Side chain by side chain: a nanobody against a LysR substrate-binding domain

The target is a LysR substrate-binding domain-containing protein from Pseudomonadota.

Target sequence: MSVILHKLERTVLKTRAQQEKQAVSIICTQAVAHHWLFPRIVKFNQKYPDIMVRVISNNGINELSCNESDFGILYGNGNWPSLDHAPLFPEIVYPICKYNFEIKKPQTLKNIAALPLIQLDSRKWDCIDWRDWFWHFNIDYITPQNALTFNEVTLSFNAAIEGLGVCLGWDFMVKSALEKKLIERFGQFEFNTKKFDYLVHTKNKPLSKTAIIFREWLLNSI

Starting nanobody, numbered sequentially rather than by an antibody scheme: QGQLVESGGGLVQPGGSLRLSCADAGDDFDRFTMAWYRQAPGKERELVARIKGNGLELYADFVKGRFTISRDNAKSTLYLQMNSLKPEDTAMYYCAREEYGDNRQLILYWGQGTRVTVSA

Every structure and every effect on binding described here comes from computation, not from an experiment.

Q: What happens when the starting nanobody, our first parent, takes Gly55 to Asp in CDR2, with Tyr100 to Arg and Asn103 to Asp in CDR3?

A: The mutant is computed to be strongly unfavorable. In the parent, the Gly55 backbone hydrogen-bonds to target Lys195, while Tyr100 and Asn103 rest against target Arg123 and Thr143, respectively. The mutant cannot be placed reliably on the target, so its new contacts are unknown. The parent stays.

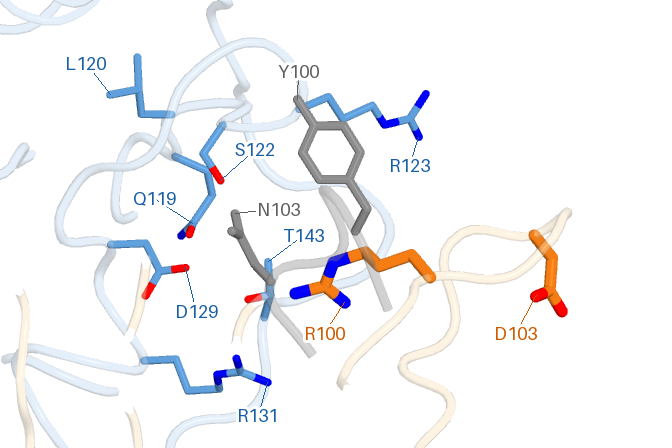
Tyr100 to Arg and Asn103 to Asp overlaid on the parent's pose, with old side chains gray, new ones orange, and target residues including Arg123 and Thr143 blue. These views use one predicted model apiece and draw its polar contacts as dashes; some don't hold up in repeat predictions, and the text doesn't count them.

Q: How does Gly55 to Asn fare, paired with Glu98 to Tyr in CDR3?

A: This pair is also computed to be highly unfavorable, and is dropped. Glu98 has no lasting target contact in this parent, and the mutant's pose is uncertain. Glycine allows backbone shapes that other residues resist, which might matter for the bond to target Lys195, but neither Gly55 replacement is tested alone.

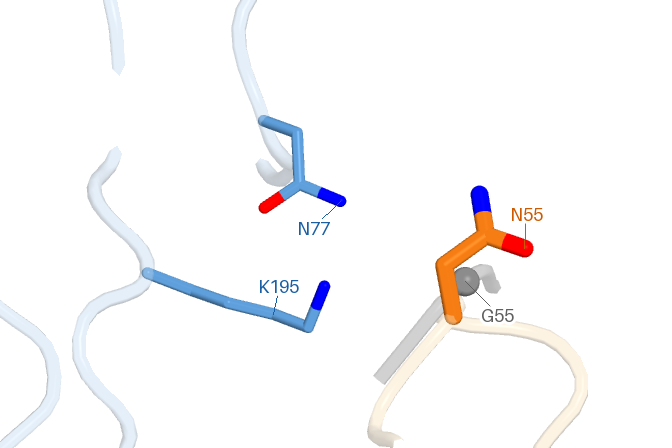
Gly55 to Asn, near target Asn77 and Lys195.

Q: What about Thr33 to Ser in CDR1, Leu56 to Met in CDR2 and Asp102 to Tyr in CDR3?

A: The parent stands, as the trio is computed to be very unfavorable. Thr33 only grazes target Asp126 and Asp102 has no regular partner, but Leu56 nestles against target Ile128, Thr193 and Lys195. Flexible methionine may fill that spot less well than branched leucine, though there is no dependable pose to check.

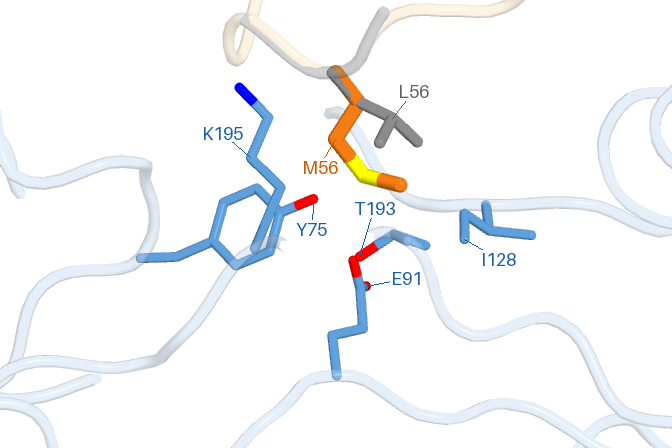
Leu56 to Met on the parent's pose, among target Ile128, Thr193 and Lys195.

Q: What do Tyr100 to Glu and Asn103 to Ala do together?

A: They are computed to be unfavorable by a wide margin and are not kept. The ring that lies against target Arg123 is gone, as is the amide beside target Thr143. Glutamate could in principle pair with the arginine, but no trustworthy arrangement of the complex emerges.

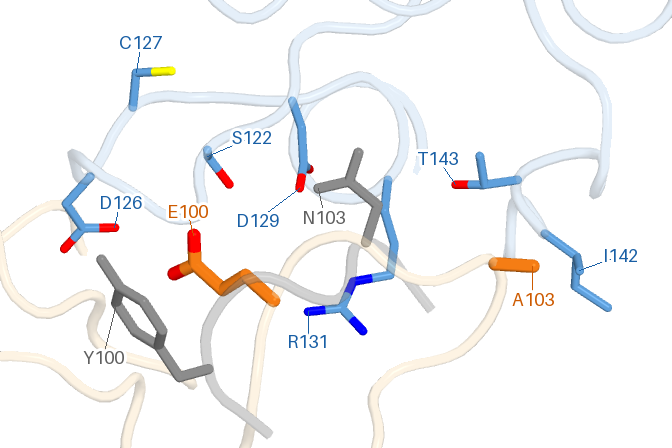
Tyr100 to Glu and Asn103 to Ala on the parent's pose, with target Asp129, Arg131 and Thr143.

Q: And if Tyr100 to Glu comes with Asn103 to Tyr and, in CDR2, Gly53 to Lys?

A: The result is computed to be unfavorable, leaving the parent in place. Besides altering the same CDR3 contacts, this mutant adds a long side chain where the Gly53 backbone hydrogen-bonds to target Asp126. Its placement is too uncertain to say whether the lysine reaches that acid.

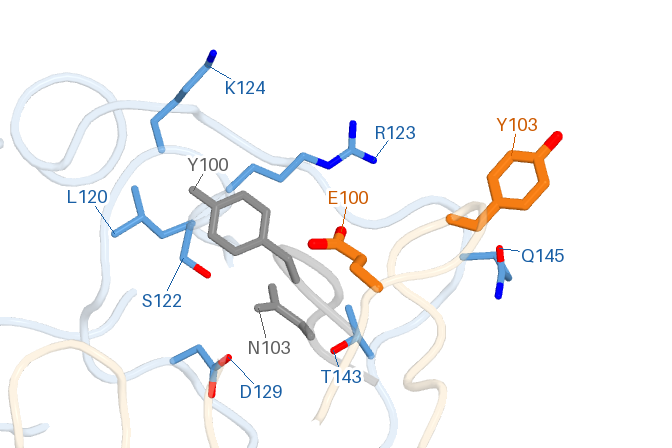
Tyr100 to Glu and Asn103 to Tyr on the parent's pose, near target Arg123, Thr143 and Gln145.

Q: What follows from Lys52 to Tyr in CDR2, with Glu98 to Asn and Asp102 to Glu?

A: This set is computed to be sharply unfavorable and is discarded. Neither of the binder's two acids steadily engages the target here. Lys52, however, lies against target Asp126, hydrogen-bonds to the backbone of target Cys127 and forms a salt bridge with target Asp132. Losing a positive charge in this acidic patch is a plausible cause, although the mutant's pose is unresolved.

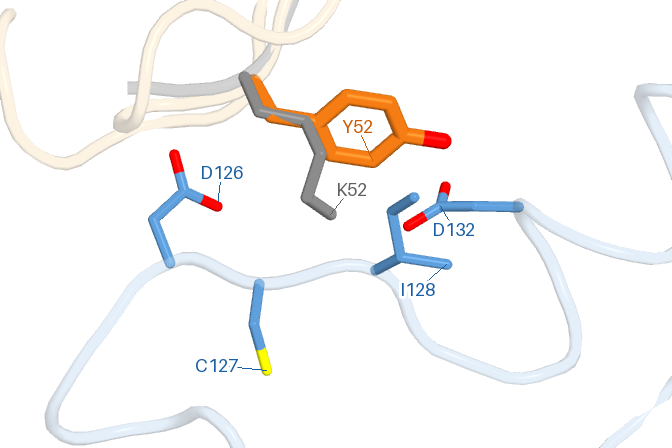
Lys52 to Tyr on the parent's pose, beside target Asp126, Cys127 and Asp132.

Q: How does the design respond to Gly101 to Asp and Arg104 to Leu, both in CDR3?

A: The pair is computed to be strongly favorable, and the mutant becomes the parent. Arg104 contributes a backbone hydrogen bond to target Arg131, whereas Leu104 settles against target Asp121, Arg123 and Thr149. Position 101 only brushes the target before and after. Elsewhere, binder Asp102 gains a salt bridge with target Arg123, and binder Leu106 comes to rest on target Arg131.

Removing a positive charge and adding a negative one may suit a loop that faces target arginines, while leucine offers a nonpolar surface for packing. Because the replacements arrive together, neither can claim the credit alone.

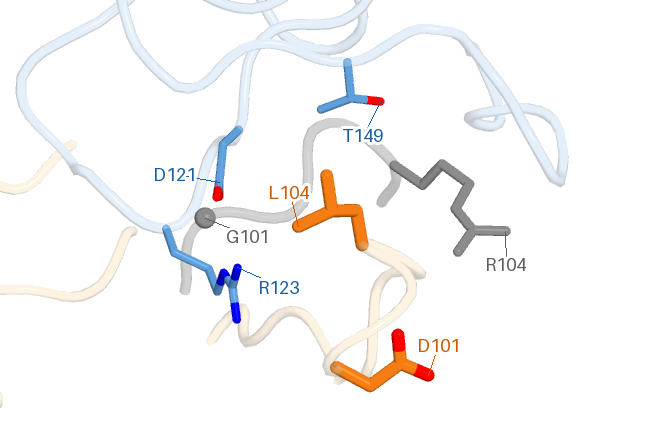
Arg104 to Leu and Gly101 to Asp, with the old binder overlaid on the new pose near target Asp121, Arg123 and Thr149.

Q: On this parent, what is the effect of Asp30 to Glu in CDR1, Gly53 to Ala and Tyr100 to Arg?

A: The combination is computed to be favorable, and all three pass into the new parent. Position 30 stays out of the interface. Gly53 has no stable contact at this stage, but Ala53 touches target Asp126 and hydrogen-bonds to it through the backbone, and binder Asn54 gains a hydrogen bond to the same acid.

Arg100 preserves the tyrosine's packing against target Arg123 and adds a salt bridge to target Asp129 and a hydrogen bond to target Thr143. These may offset its closeness to the positive target Arg131. The same replacement appears in the unfavorable first mutant, a reminder that a group's outcome is no verdict on each member.

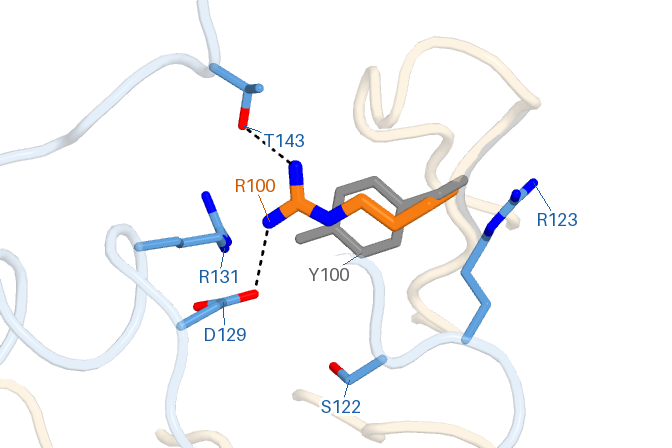
Tyr100 to Arg among target Arg123, Asp129, Arg131 and Thr143.

Q: What if CDR3 takes Glu98 to Tyr and Gln105 to Tyr?

A: That is computed to be markedly unfavorable, so the parent is retained. By now Glu98 forms a salt bridge with target Arg131, and Gln105 hydrogen-bonds to target Gln145 and the backbone of target Thr143. Tyrosine lacks the charge of one and the slim amide of the other, so either loss could matter. The mutant has no reliable pose.

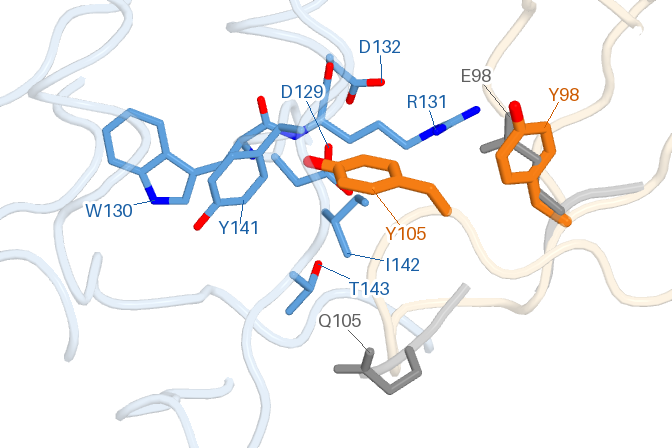
Glu98 to Tyr and Gln105 to Tyr on the parent's pose, with target Arg131 and Thr143.

Q: Where do Tyr59 to Phe in CDR2, Asp101 to Tyr and Leu104 to Lys lead?

A: To a mutant that is computed to be very unfavorable and is set aside. In the parent, Tyr59 skims target Trp135, the Asp101 backbone hydrogen-bonds to target Arg123, and Leu104 leans on that same arginine. The new contacts cannot be determined, but making the loop more positive beside an arginine may be costly.

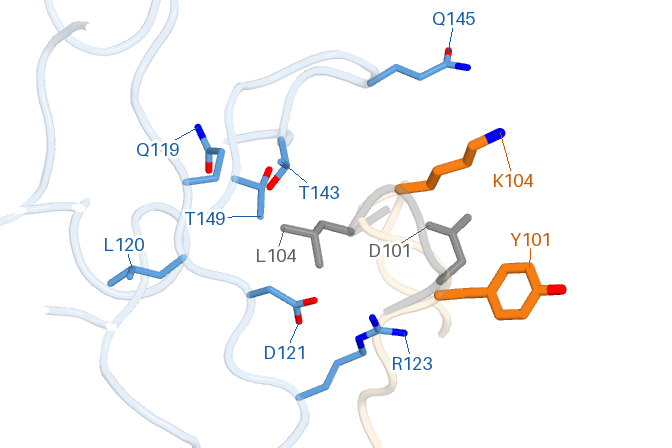
Leu104 to Lys and Asp101 to Tyr, near target Asp121, Arg123 and Thr149.

Q: How about Lys52 to His, Leu56 to Ser and Arg100 to Tyr?

A: These are computed to be strongly unfavorable, and none is kept. The parent's Lys52 now forms salt bridges with target Asp126 and Asp132, and its Arg100 pairs with target Asp129. Mostly neutral histidine and uncharged tyrosine are unlikely substitutes, and serine offers little to target Ile128. With no clear pose, the blame cannot be divided.

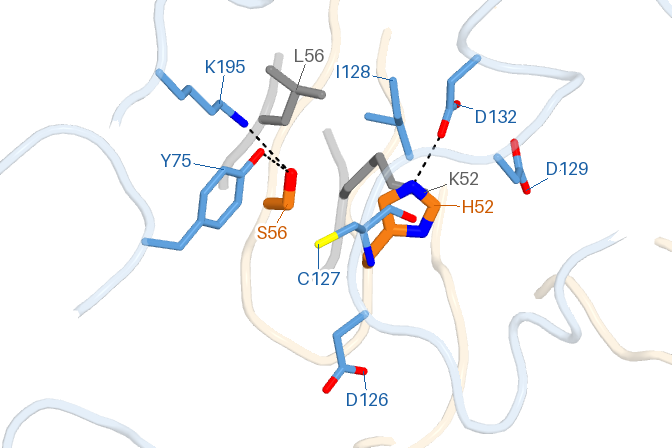
Lys52 to His and Leu56 to Ser, with target Asp126, Ile128, Asp132 and Lys195.

Q: What comes of Asn54 to Phe in CDR2, together with Glu98 to Tyr and Leu104 to His?

A: The mutant is computed to be highly unfavorable, and the parent remains. The nanobody shifts on the target. Phe54 keeps the backbone hydrogen bond to target Asp126 but lacks the side-chain one, and leaves target Tyr75 for Lys124 and Trp125. Tyr98 merely grazes target Arg131, and His104 has no persistent contact.

The shift brings new contacts, including a salt bridge from binder Lys52 to target Asp129. These apparently do not repay the losses, which include the bonds from binder Lys52 and Ala53 to target Asp126 and from framework Tyr37 to target Arg131.

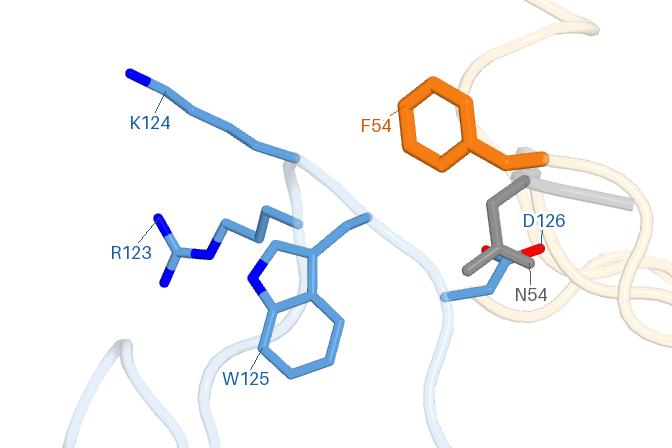
Asn54 to Phe, with the old binder overlaid on the new pose near target Lys124, Trp125 and Asp126.

Q: What happens with Asn54 to Asp and Leu58 to Ser in CDR2, plus Leu106 to Asp in CDR3?

A: The set is computed to be unfavorable by a large margin and is dropped. Asn54 hydrogen-bonds to target Asp126, which an aspartate would probably repel. Leu58 sits against target Asp132, Trp135 and Phe191, and Leu106 against target Arg131, packing that short polar side chains would struggle to supply. These remain inferences, since the mutant's placement is uncertain.

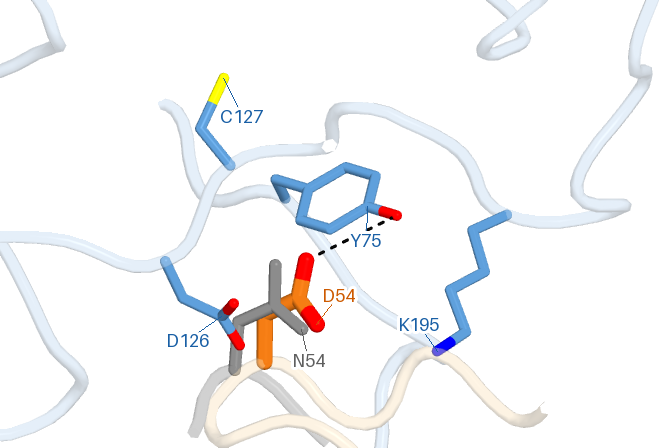
Asn54 to Asp, beside target Tyr75 and Asp126.

Q: How do Asp28 to Gly and Arg31 to Lys in CDR1 fare alongside Gln105 to Glu?

A: They are computed to be sharply unfavorable, so the parent stays. Position 28 has no steady contact either way, and position 31 loses only a glancing touch on target Arg123. Glu105 still hydrogen-bonds to target Gln145, but loses the packing there and the bond to the backbone of target Thr143. Glutamine can donate a hydrogen bond and charged glutamate cannot, which may explain part of the result.

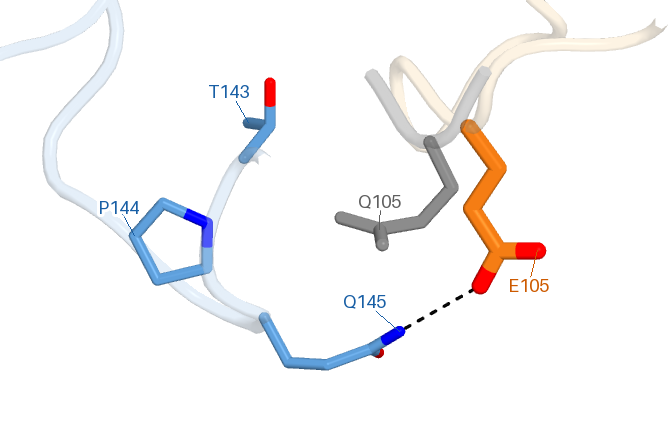
Gln105 to Glu, beside target Thr143, Pro144 and Gln145.

Q: What do Leu56 to Phe and Tyr59 to Arg do?

A: This pair is computed to be very unfavorable and is not carried forward. The direct contacts do not explain it: Phe56 still meets target Ile128, Thr193 and Lys195, and Arg59 still skims target Trp135. Nearby, however, binder Lys52 loses its salt bridge to target Asp126, Ala53 its packing on that acid, and Asn54 its packing on target Tyr75. The replacements may be nudging CDR2 out of position.

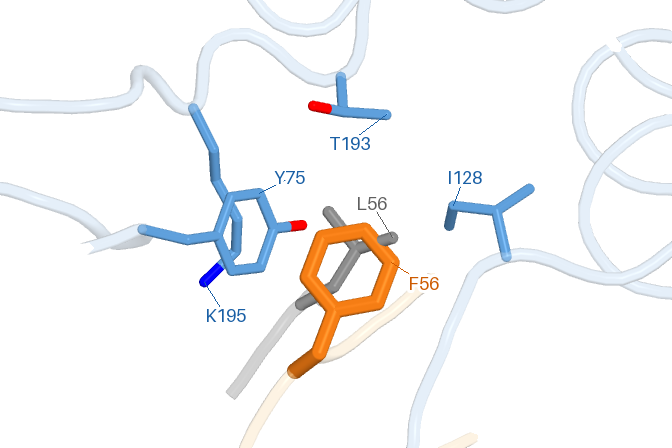
Leu56 to Phe among target Tyr75, Ile128, Thr193 and Lys195.

Q: What is the effect of Tyr59 to His, Leu104 to Pro and Gln105 to Leu?

A: The mutant is computed to be strongly unfavorable, and the parent holds. Tyr59 hardly meets the target, but proline could distort the loop where Leu104 lies against target Asp121, Arg123 and Thr149. A leucine side chain also cannot reproduce Gln105's hydrogen bonds. No dependable pose shows which matters more.

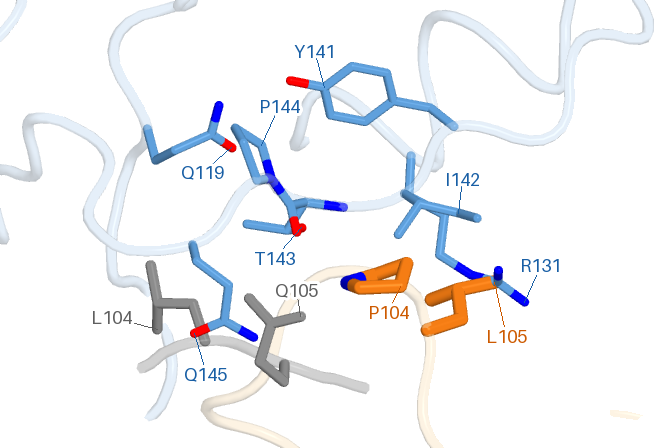
Leu104 to Pro and Gln105 to Leu on the parent's pose, near target Thr143 and Gln145.

The best design overall carries Asp30 to Glu, Gly53 to Ala, Tyr100 to Arg, Gly101 to Asp and Arg104 to Leu. It is computed to be far more favorable than the start, and its interface is predicted with confidence.

Final sequence: QGQLVESGGGLVQPGGSLRLSCADAGDDFERFTMAWYRQAPGKERELVARIKANGLELYADFVKGRFTISRDNAKSTLYLQMNSLKPEDTAMYYCAREERDDNLQLILYWGQGTRVTVSA

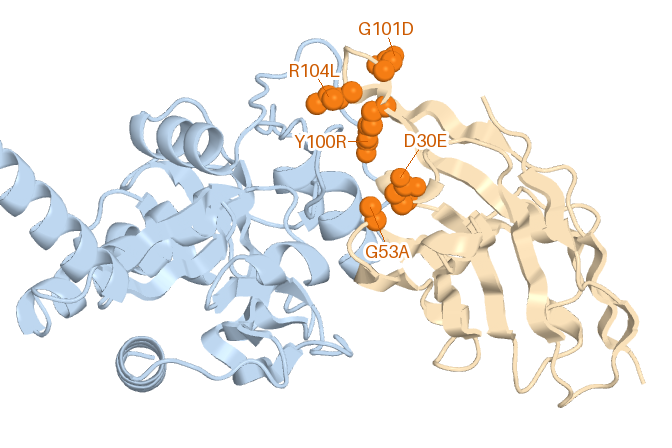
The final complex, with the target pale blue, the binder pale orange and side chains that differ from the start as orange spheres.

For the binder's CDR2, the predictions favor positive charge and hydrogen-bond donors facing the target's acids. Arg50 and Lys52 pair with target Asp132, while Lys52, Asn54 and the backbone of a small Ala53 engage target Asp126. Beside them, the preference is for medium-sized nonpolar side chains: Leu56 against target Ile128, and Leu58 against target Trp135 and Phe191. Framework Leu47 and Ala60 also cover that tryptophan.

For CDR3, they favor charges matched locally, with Glu98 at target Arg131, Asp102 at target Arg123 and Arg100 at target Asp129. Leucines at 104 and 106 pack against the target's arginines, and a neutral amide at 105 reaches target Thr143 and Gln145.

The predictions argue against removing the charge at binder position 52, resizing Leu56, making the contacting leucines polar, or giving up the amides at 54 and 105. Every mutant combines replacements, so these preferences are inferred from groups of changes and their modelled contacts.